The starting design is an antibody Fv, with chains VH and VL, directed at an ArsR family transcriptional regulator from Micrococcaceae.

Target: MPKKVRPVDPEWSQDLDAALVAYGTAVRMQILRHLRIKGPSMRYQIAESTGISQSVLVQSLGKLESVGVIEANLPASERSTRALTYSLNRPRAEHLLRLVQKYVHGRGEMPPVPQGQAEIPK

Starting design: VH: EVQLVQSGPEVKKPGASIKVSCRASGYTDGYFDLTWVRQAPGQGLEWMGWIYLKPGVTNSAQKFQGRVTMTTDTSTSTAYMEVRSLRSDDTAVYYCARNDYYYSDDDWKSYWGQGTLVTVSS VL: DIVMTQSPLSLPVTLGQPASISCRSSRGLELDEDVDILNWFQQRPGQSPRRLIHNANKRDSGVPDRFSGSGSRTDFTLKISRVEAEDVGVYYCMQDIQQPYTFGQGTKVEIK

Backbone model:
């Protein structure tokens, strides 16, 4: 598979690439949401909750683990023989979200809430 | 080393039920899914559903909901699939299959039972 | 339901020559830019099916390297670089991205 072209922006960190992996698809966001709400889970619990197929789950969990936003309770060499549970690495997941927000809004400032957004348009 | 051994062939009349067994032997801790697939004589393959052997969570294709029940006996590492209200077009070889998923793509493997011929005739 | 369409349905081959089987899906099977959820199975005469390829182009453990998969999105190909006598049988593509999981019609490979 061809590699993605990395942006030529000095503000674009390697962790922004990781954030796109973690949050760049509905499936991966649904998995992260499940783990945030339900806590550590086996693959079948994630499948039952989300409706995601087993093949898609295996691939998606692998990608999420590769960027560190989830953790498995067993090392890779032991996974074919034991119950495998995934948990959210919340500090890592939150860090990646903050980097996305900072990048999109520019250099770390949050835009103010517009004064007229709560008003009925005239 | 994983083997799936299914129950023997059966002949049934329309309206009867059949319960096909699939016993997993070799190394297993029961944390895997089994897939049920059938094949009418001279025809292709049709997915019926899956069961996570431990703790017995199941999902069946909508076509079979209401007629198919999948169960497990974890003490014998055996899965069962029952098809009720048999019709002549349920005549098929019924297979169970196990998919092992690993972190490394190089280790993926599938195991299939020998098949169970069910003949539905008057 | 995702319809999987194979061609050809019958493929007579000469021993030692390449063979190629096409599979087309009615919708994209891509999970992301680099993974397509597409499987290839082989069923030798009188035997149970056997998975050869997962994720469109990854060989299962123990599958000879003369088998290769390619393609993406909706168009996929299984190739046998040099057909051997043991390769006779029916080959099925199968998607398991969305229930119900569905197979192609099968391609019967036989020696001329």
């Amino acid at each position: 598979m061809p590699k993605k072209v990395r942006p030529v922006d000095p503000e674009w960190s390697q962790d922004l690439d990781a954030a796109l992996v973690a949050y760049g698809t509905a499936v991966r966001m649904q998995i992260l949401r499940h783990l945030r709400i339900k806590g550590p889970s086996m693959r079948y619990q994630i499948a039952e909750s989300t409706g995601i197929s087993q093949s898609v789950l295996v691939q998606s969990l692998g990608k999420l683990e590769s960027v560190g936003v989830i953790e498995a309770n067993l090392p890779a060499s032991e996974r074919s023989t034991r119950a495998l549970t995934y948990s959210l690495n919340r500090p890592r997941a939150e860090h990646l979200l903050r980097l996305v927000q900072k990048y999109v809004h520019g250099r770390g400032e949050m835009p103010p809430v517009p004064q007229g957004q709560a008003e009925i348009p005239k | 080393e994983v083997q799936l051994v299914q129950s023997g062939p059966e002949v049934k009349k329309p309206g009867a039920s059949i319960k096909v067994s699939c016993r997993a032997s070799g190394y297993t801790d029961g944390y895997f899914d089994l897939t049920w697939v059938r094949q009418a004589p001279g025809q292709g393959l049709e997915w019926m559903g899956w069961i996570y052997l431990k703790p017995g969570v199941t999902n069946s294709a909508q076509k079979f909901q209401g007629r198919v029940t999948m169960t497990t006996d974890t003490s014998t590492s055996t899965a069962y699939m029952e098809v009720r209200s048999l019709r002549s077009d349920d005549t098929a070889v019924y297979y169970c299959a196990r998919n092992d998923y690993y972190y490394s793509d190089d280790d993926w493997k599938s195991y299939w039972g020998q098949g169970t011929l069910v003949t539905v005739s008057s | 339901d995702i319809v999987m369409t194979q061609s050809p349905l019958s493929l007579p081959v000469t021993l030692g020559q390449p063979a190629s089987i096409s599979c087309r899906s009615s919708r994209g099977l891509e999970l992301d830019e680099d993974v397509d959820i597409l499987n290839w199975f082989q069923q030798r005469p009188g035997q149970s099916p056997r998975r050869l390829i997962h994720n469109a182009n990854k060989r299962d453990s123990g599958v000879p390297d003369r088998f290769s998969g390619s393609g993406s999105r909706t168009d996929f190909t299984l190739k046998i670089s040099r057909v051997e006598a043991e390769d006779v049988g029916v080959y099925y593509c199968m998607q398991d991205i969305q229930q119900p999981y569905t197979f192609g019609q099968g391609t019967k490979v036989e020696i001329k």

Numbering is sequential along each chain. Binder residues carry VH or VL, and all others are the target's. The VL loops lie over the helix bearing Ser55, Val56 and Gln59 and form salt bridges to Arg28 and Lys63. The VH loops rest against Met42, Tyr44, Val58 and the stretch from Ser80 to Ala83. All structures and binding outcomes here come from computed predictions, not measurements.

## Step 1: VL 35

Problem: VL Val35, in CDR-L1, rests against Gln59. What does the replacement V35T do?

Solution: The modelled interaction gets stronger, and this becomes the working design. VL Thr35 only grazes Gln59 and Lys63. Elsewhere, VH Tyr52 gains a hydrogen bond to Arg43 and VL Ile37 reaches Val56, while VL Asp34 and VL Asp96 lose bonds to Lys63 and Ser55. A small hydroxyl group may suit these polar neighbours.

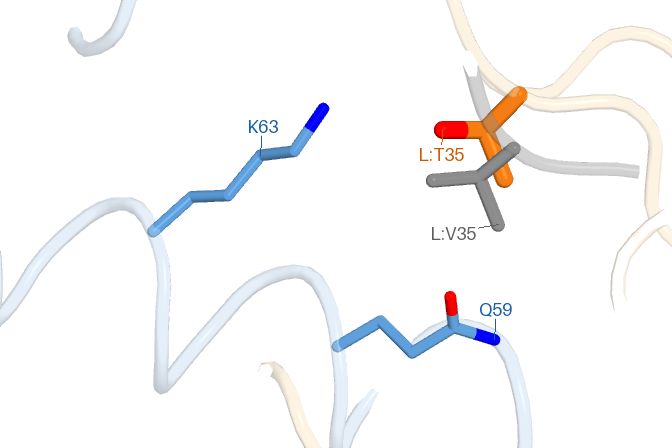
VL V35T beside Gln59 and Lys63, with the old side chain gray, the new one orange and target residues blue. These views use one predicted model apiece and draw its polar contacts as dashes; only those that persist from model to model count as bonds in the text.

## Step 2: VH 55

Problem: VH Pro55, in CDR-H2, lies against Tyr44. How does P55F fare?

Solution: It ranks worse and is dropped. The new ring touches Met42 as well as Tyr44, but VH Tyr52 loses its hydrogen bonds to Arg43 and Gln54. Proline may hold the loop in a shape that favors those bonds.

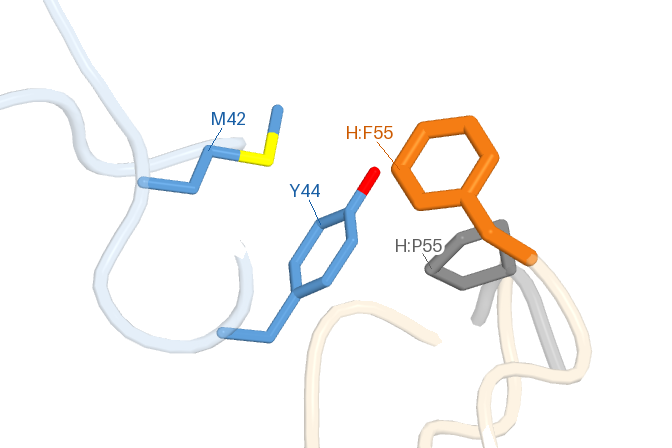
VH P55F with Met42 and Tyr44.

## Step 3: VH 103

Problem: VH Tyr103, in CDR-H3, contacts Gly62. What follows from Y103E?

Solution: The ranking is about level, so the working design stays. The glutamate sits near the like-charged Glu65, and VH Tyr27 leaves Thr81, neither at much apparent cost.

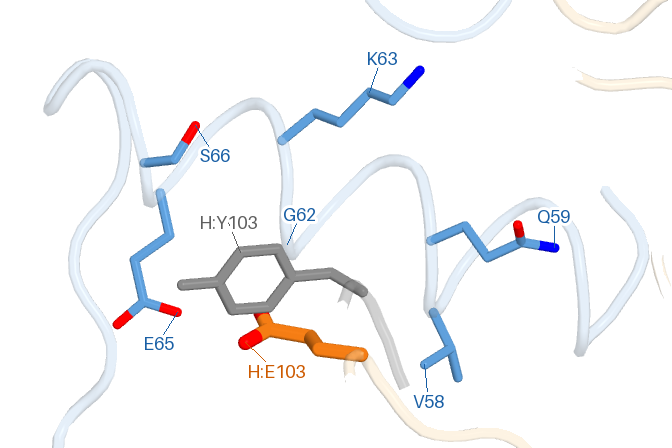
VH Y103E near Gly62 and Glu65.

## Step 4: VH 55, VH 103 and VL 55

Problem: VH Pro55 touches Tyr44, VH Tyr103 touches Gly62, and VL Asn55 in CDR-L2 hydrogen-bonds to Gln59. What if VH P55F, VH Y103E and VL N55W come together?

Solution: Predicted binding is essentially unchanged, and none is kept. VH Glu103 forms a salt bridge with Arg79, and VL Trp55 covers Val58 and Gln59. VH Phe55 again reaches Met42 while VH Tyr52 loses its hydrogen bonds, so gains and losses may cancel.

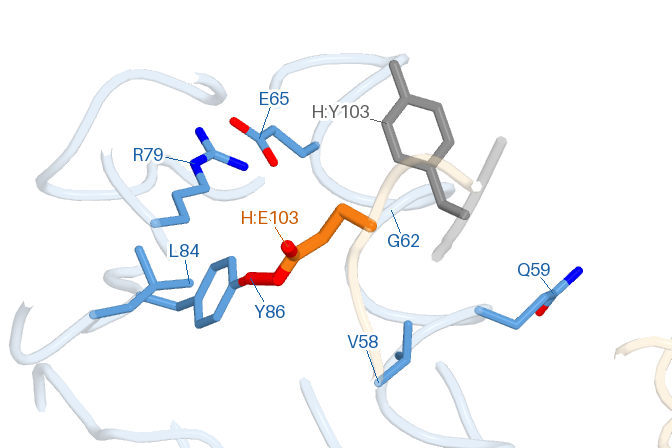
VH Y103E with Gly62, Glu65, Arg79 and Tyr86.

## Step 5: VH 27

Problem: VH Tyr27, in CDR-H1, leans on Thr81. What is the effect of Y27H?

Solution: The result is inferior by the score and is discarded. The histidine has no lasting target contact, and the links from VH Tyr52 to Arg43 and VL Ile37 to Val56 disappear. Since step 3 gives up the Thr81 contact harmlessly, a wider shift may be responsible.

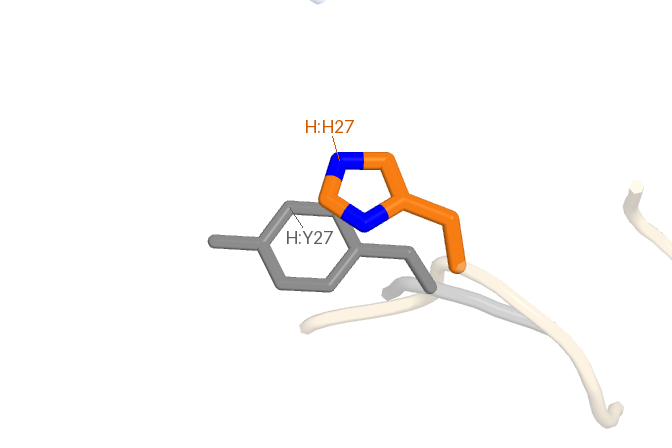
VH Y27H, with the old binder laid onto the new pose and no target residue close enough to draw.

## Step 6: VH 33, VH 103 and VL 55

Problem: VH Asp33, in CDR-H1, pairs with Arg43 and touches Gln54. VH Tyr103 meets Gly62, and VL Asn55 bonds to Gln59. How do VH D33E, VH Y103E and VL N55W perform jointly?

Solution: They bring a predicted gain, and all three enter the working design. VL Trp55 covers Val58 and Gln59 and hydrogen-bonds to Ser55, including its backbone. VH Glu33 keeps only the Gln54 contact, and VH Glu103 brushes Arg79. Tryptophan's broad ring and NH donor plausibly suit this helix, but no replacement can be credited alone.

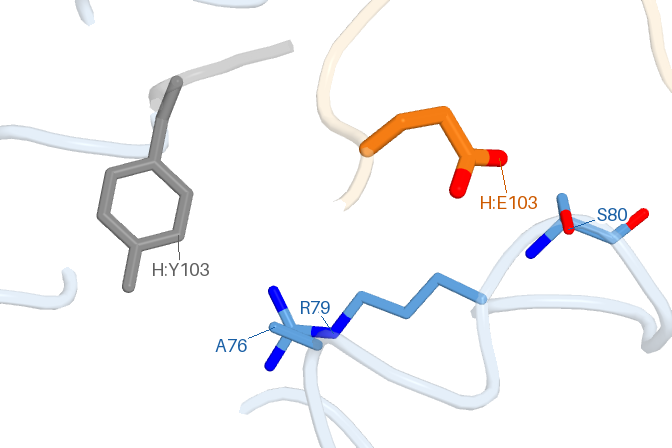
VH Y103E near Ala76, Arg79 and Ser80, with the old binder laid onto the new pose.

## Step 7: VH 55, VL 32 and VL 96

Problem: VH Pro55 contacts Tyr44. VL Asp32, in CDR-L1, forms a salt bridge with Arg28 and a hydrogen bond with Gln59. VL Asp96, in CDR-L3, bonds through its backbone to Ser53. What comes of VH P55M, VL D32G and VL D96L?

Solution: The set ranks far worse and is rejected. The complex cannot be placed reliably, so there are no new contacts to read. Removing two acidic groups and a rigid proline may unsettle the fit, though their shares are unknown.

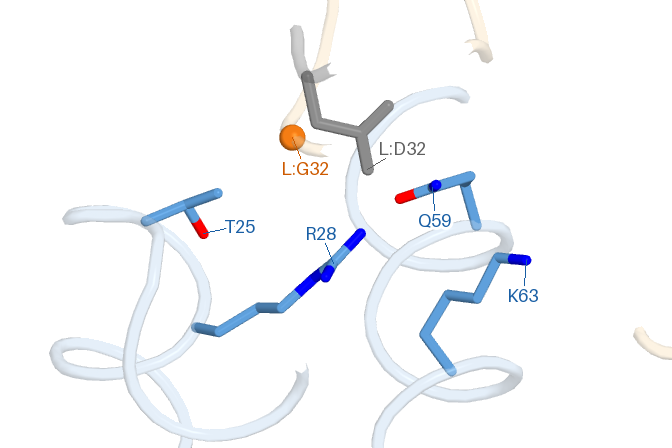
VL D32G with Thr25, Arg28, Gln59 and Lys63.

## Step 8: VH 52

Problem: VH Tyr52, in CDR-H2, touches Tyr44 and Gln54 and hydrogen-bonds to the latter. Does Y52F change anything?

Solution: The score hardly moves, and tyrosine stays. Phenylalanine keeps both contacts without the hydrogen bond, suggesting that here the ring matters more than the hydroxyl.

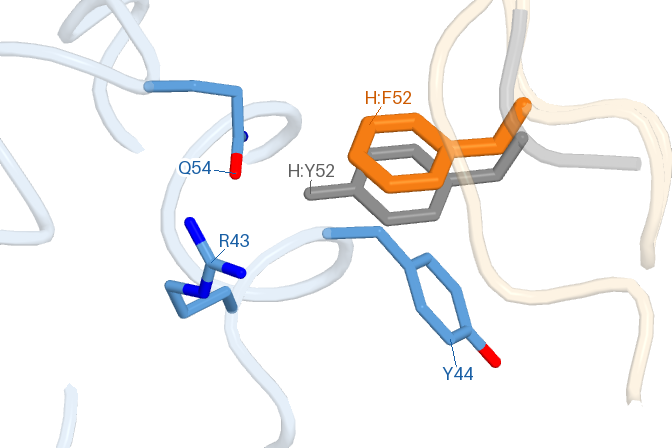
VH Y52F with Arg43, Tyr44 and Gln54.

## Step 9: VH 57 and VL 35

Problem: VH Val57, in CDR-H2, touches Tyr44 and Glu48, while VL Thr35 now lies against Gln59 and hydrogen-bonds to it. What happens with VH V57H and VL T35N?

Solution: A large predicted loss rules the pair out. VH His57 keeps both contacts and adds a hydrogen bond to Glu48, but VL Asn35 scarcely reaches Gln59. Losing threonine's close fit is a plausible cause, although the histidine could also contribute.

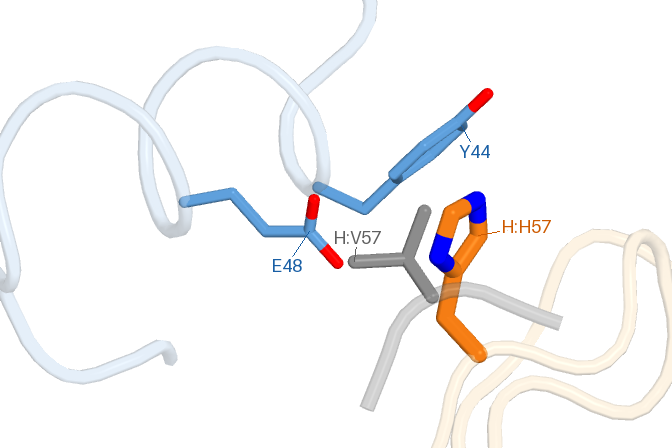
VH V57H with Tyr44 and Glu48.

## Step 10: VH 53 and VH 105

Problem: Neither VH Leu53 in CDR-H2 nor VH Asp105 in CDR-H3 has a consistent target contact. What do L53P and D105P do?

Solution: Together they are predicted to improve binding, and both join the working design. Neither proline settles on the target. However, VH Glu103 gains a hydrogen bond to Tyr86, VH Trp108 meets Ser55 and VL Leu31 meets Val27, while some other contacts fade. One or both prolines may stiffen their loops in a useful shape.

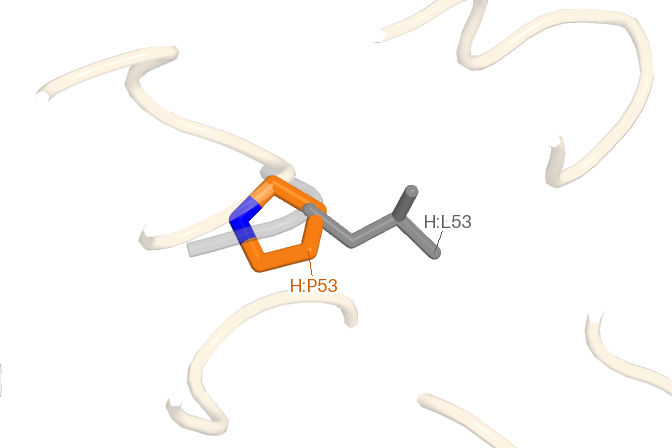
VH L53P, with the old binder laid onto the new pose and no target residue close enough to draw.

## Step 11: VL 96

Problem: VL Asp96 now hydrogen-bonds to Ser55 and, through its backbone, to Ser53. How does D96Y compare?

Solution: The modelled interaction gets much weaker, so aspartate stays. Tyrosine touches and bonds to Ser55, but the Ser53 bond is lost and VL Trp55 leaves Val58. A bulky, neutral ring probably fits these serines less well than a compact carboxylate.

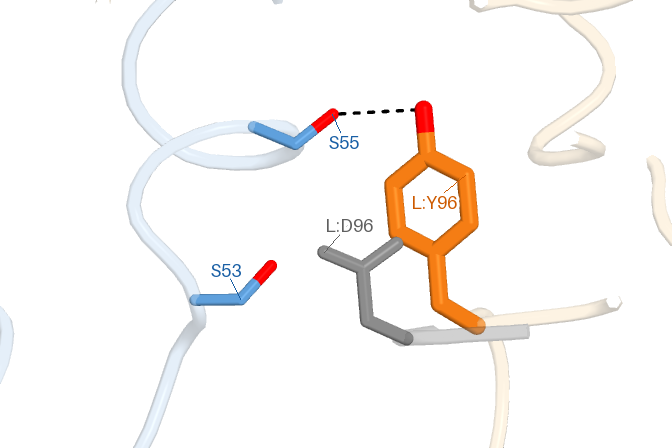
VL D96Y with Ser53 and Ser55.

## Step 12: VL 96 and VL 97

Problem: VL Asp96 bonds to both serines, and VL Ile97 lightly touches Val56. What about D96N with I97M?

Solution: This pair is predicted to impair binding and is set aside. Asparagine keeps the backbone bond to Ser53 but loses Ser55, while methionine only skims Val56. Aspartate's charge may matter as well as its size, though the effect of I97M is not separated.

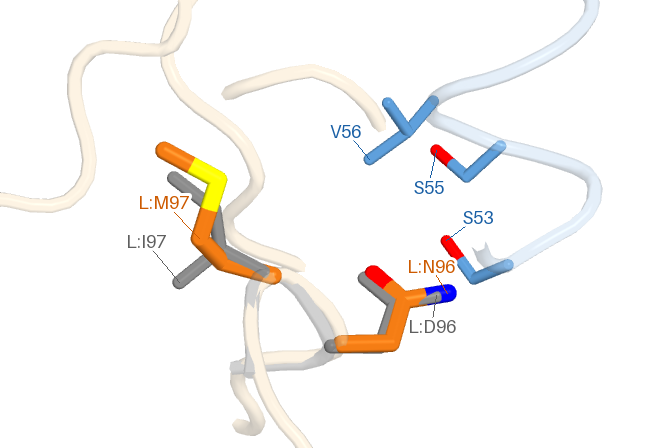
VL D96N and I97M with Ser53, Ser55 and Val56.

## Step 13: VH 33

Problem: VH Glu33 now makes only glancing contact with Gln54. Where does E33R lead?

Solution: It is far inferior by the score and is not kept. Arginine lies against Gln54 and hydrogen-bonds to it, while VL Leu31 loses Val27. These contacts do not explain so large a fall. Repulsion from Arg43, which paired with the original aspartate, is one possibility.

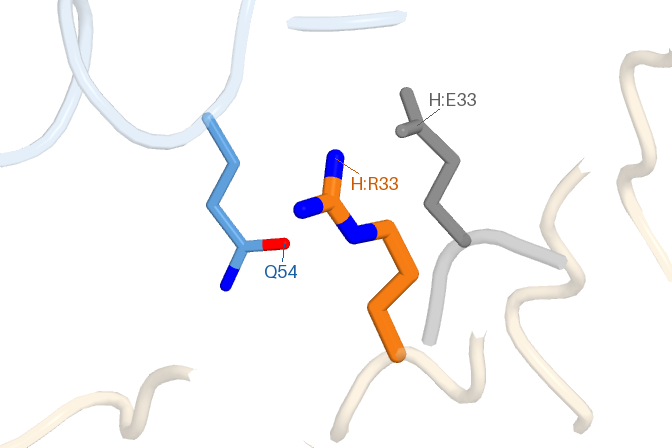
VH E33R with Gln54.

## Step 14: VL 101

Problem: VL Tyr101, in CDR-L3, rests on Ser53. What does Y101S yield?

Solution: A predicted loss leaves the working design as it is. The serine keeps no regular target contact, probably because it is too short to reach this loop.

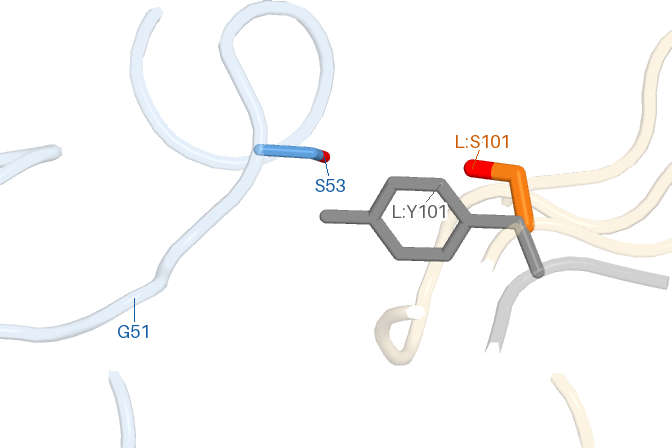
VL Y101S with Gly51 and Ser53.

## What the predictions favor

The best design is that of step 10, carrying VH D33E, L53P, Y103E and D105P with VL V35T and N55W. It ranks far better than the start, and its interface is predicted with confidence.

Final design: VH: EVQLVQSGPEVKKPGASIKVSCRASGYTDGYFELTWVRQAPGQGLEWMGWIYPKPGVTNSAQKFQGRVTMTTDTSTSTAYMEVRSLRSDDTAVYYCARNDYYESPDDWKSYWGQGTLVTVSS VL: DIVMTQSPLSLPVTLGQPASISCRSSRGLELDEDTDILNWFQQRPGQSPRRLIHWANKRDSGVPDRFSGSGSRTDFTLKISRVEAEDVGVYYCMQDIQQPYTFGQGTKVEIK

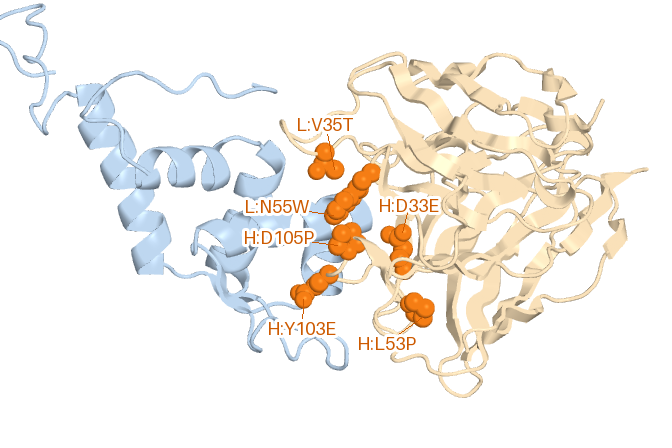
The final complex, with the target pale blue, the binder pale orange and side chains that differ from the start as orange spheres.

The modelled interface centres on the target's surface from Ser53 to Gln59. Here the predictions favor aspartate at VL 96 and tyrosine at VL 101 by the serines, and threonine at VL 35 by Gln59. Tryptophans at VL 55 and VH 108 cover Val58, while VL Leu31 and VL Ile37 supply hydrophobic contact with Val56.

Around this core, the acidic VL Asp32, VL Asp34 and VH Glu103 pair with Arg28, Lys63 and Arg79, respectively. Near Tyr44, the predictions favor an aromatic ring at VH 52 and proline at VH 55. They also favor keeping VH Tyr27 and, as a pair, the prolines at VH 53 and VH 105.

They argue against arginine at VH 33, phenylalanine at VH 55, a short side chain at VL 101, and VH His57 combined with VL Asn35. Every variant that gives up the aspartate at VL 96 ranks worse as well.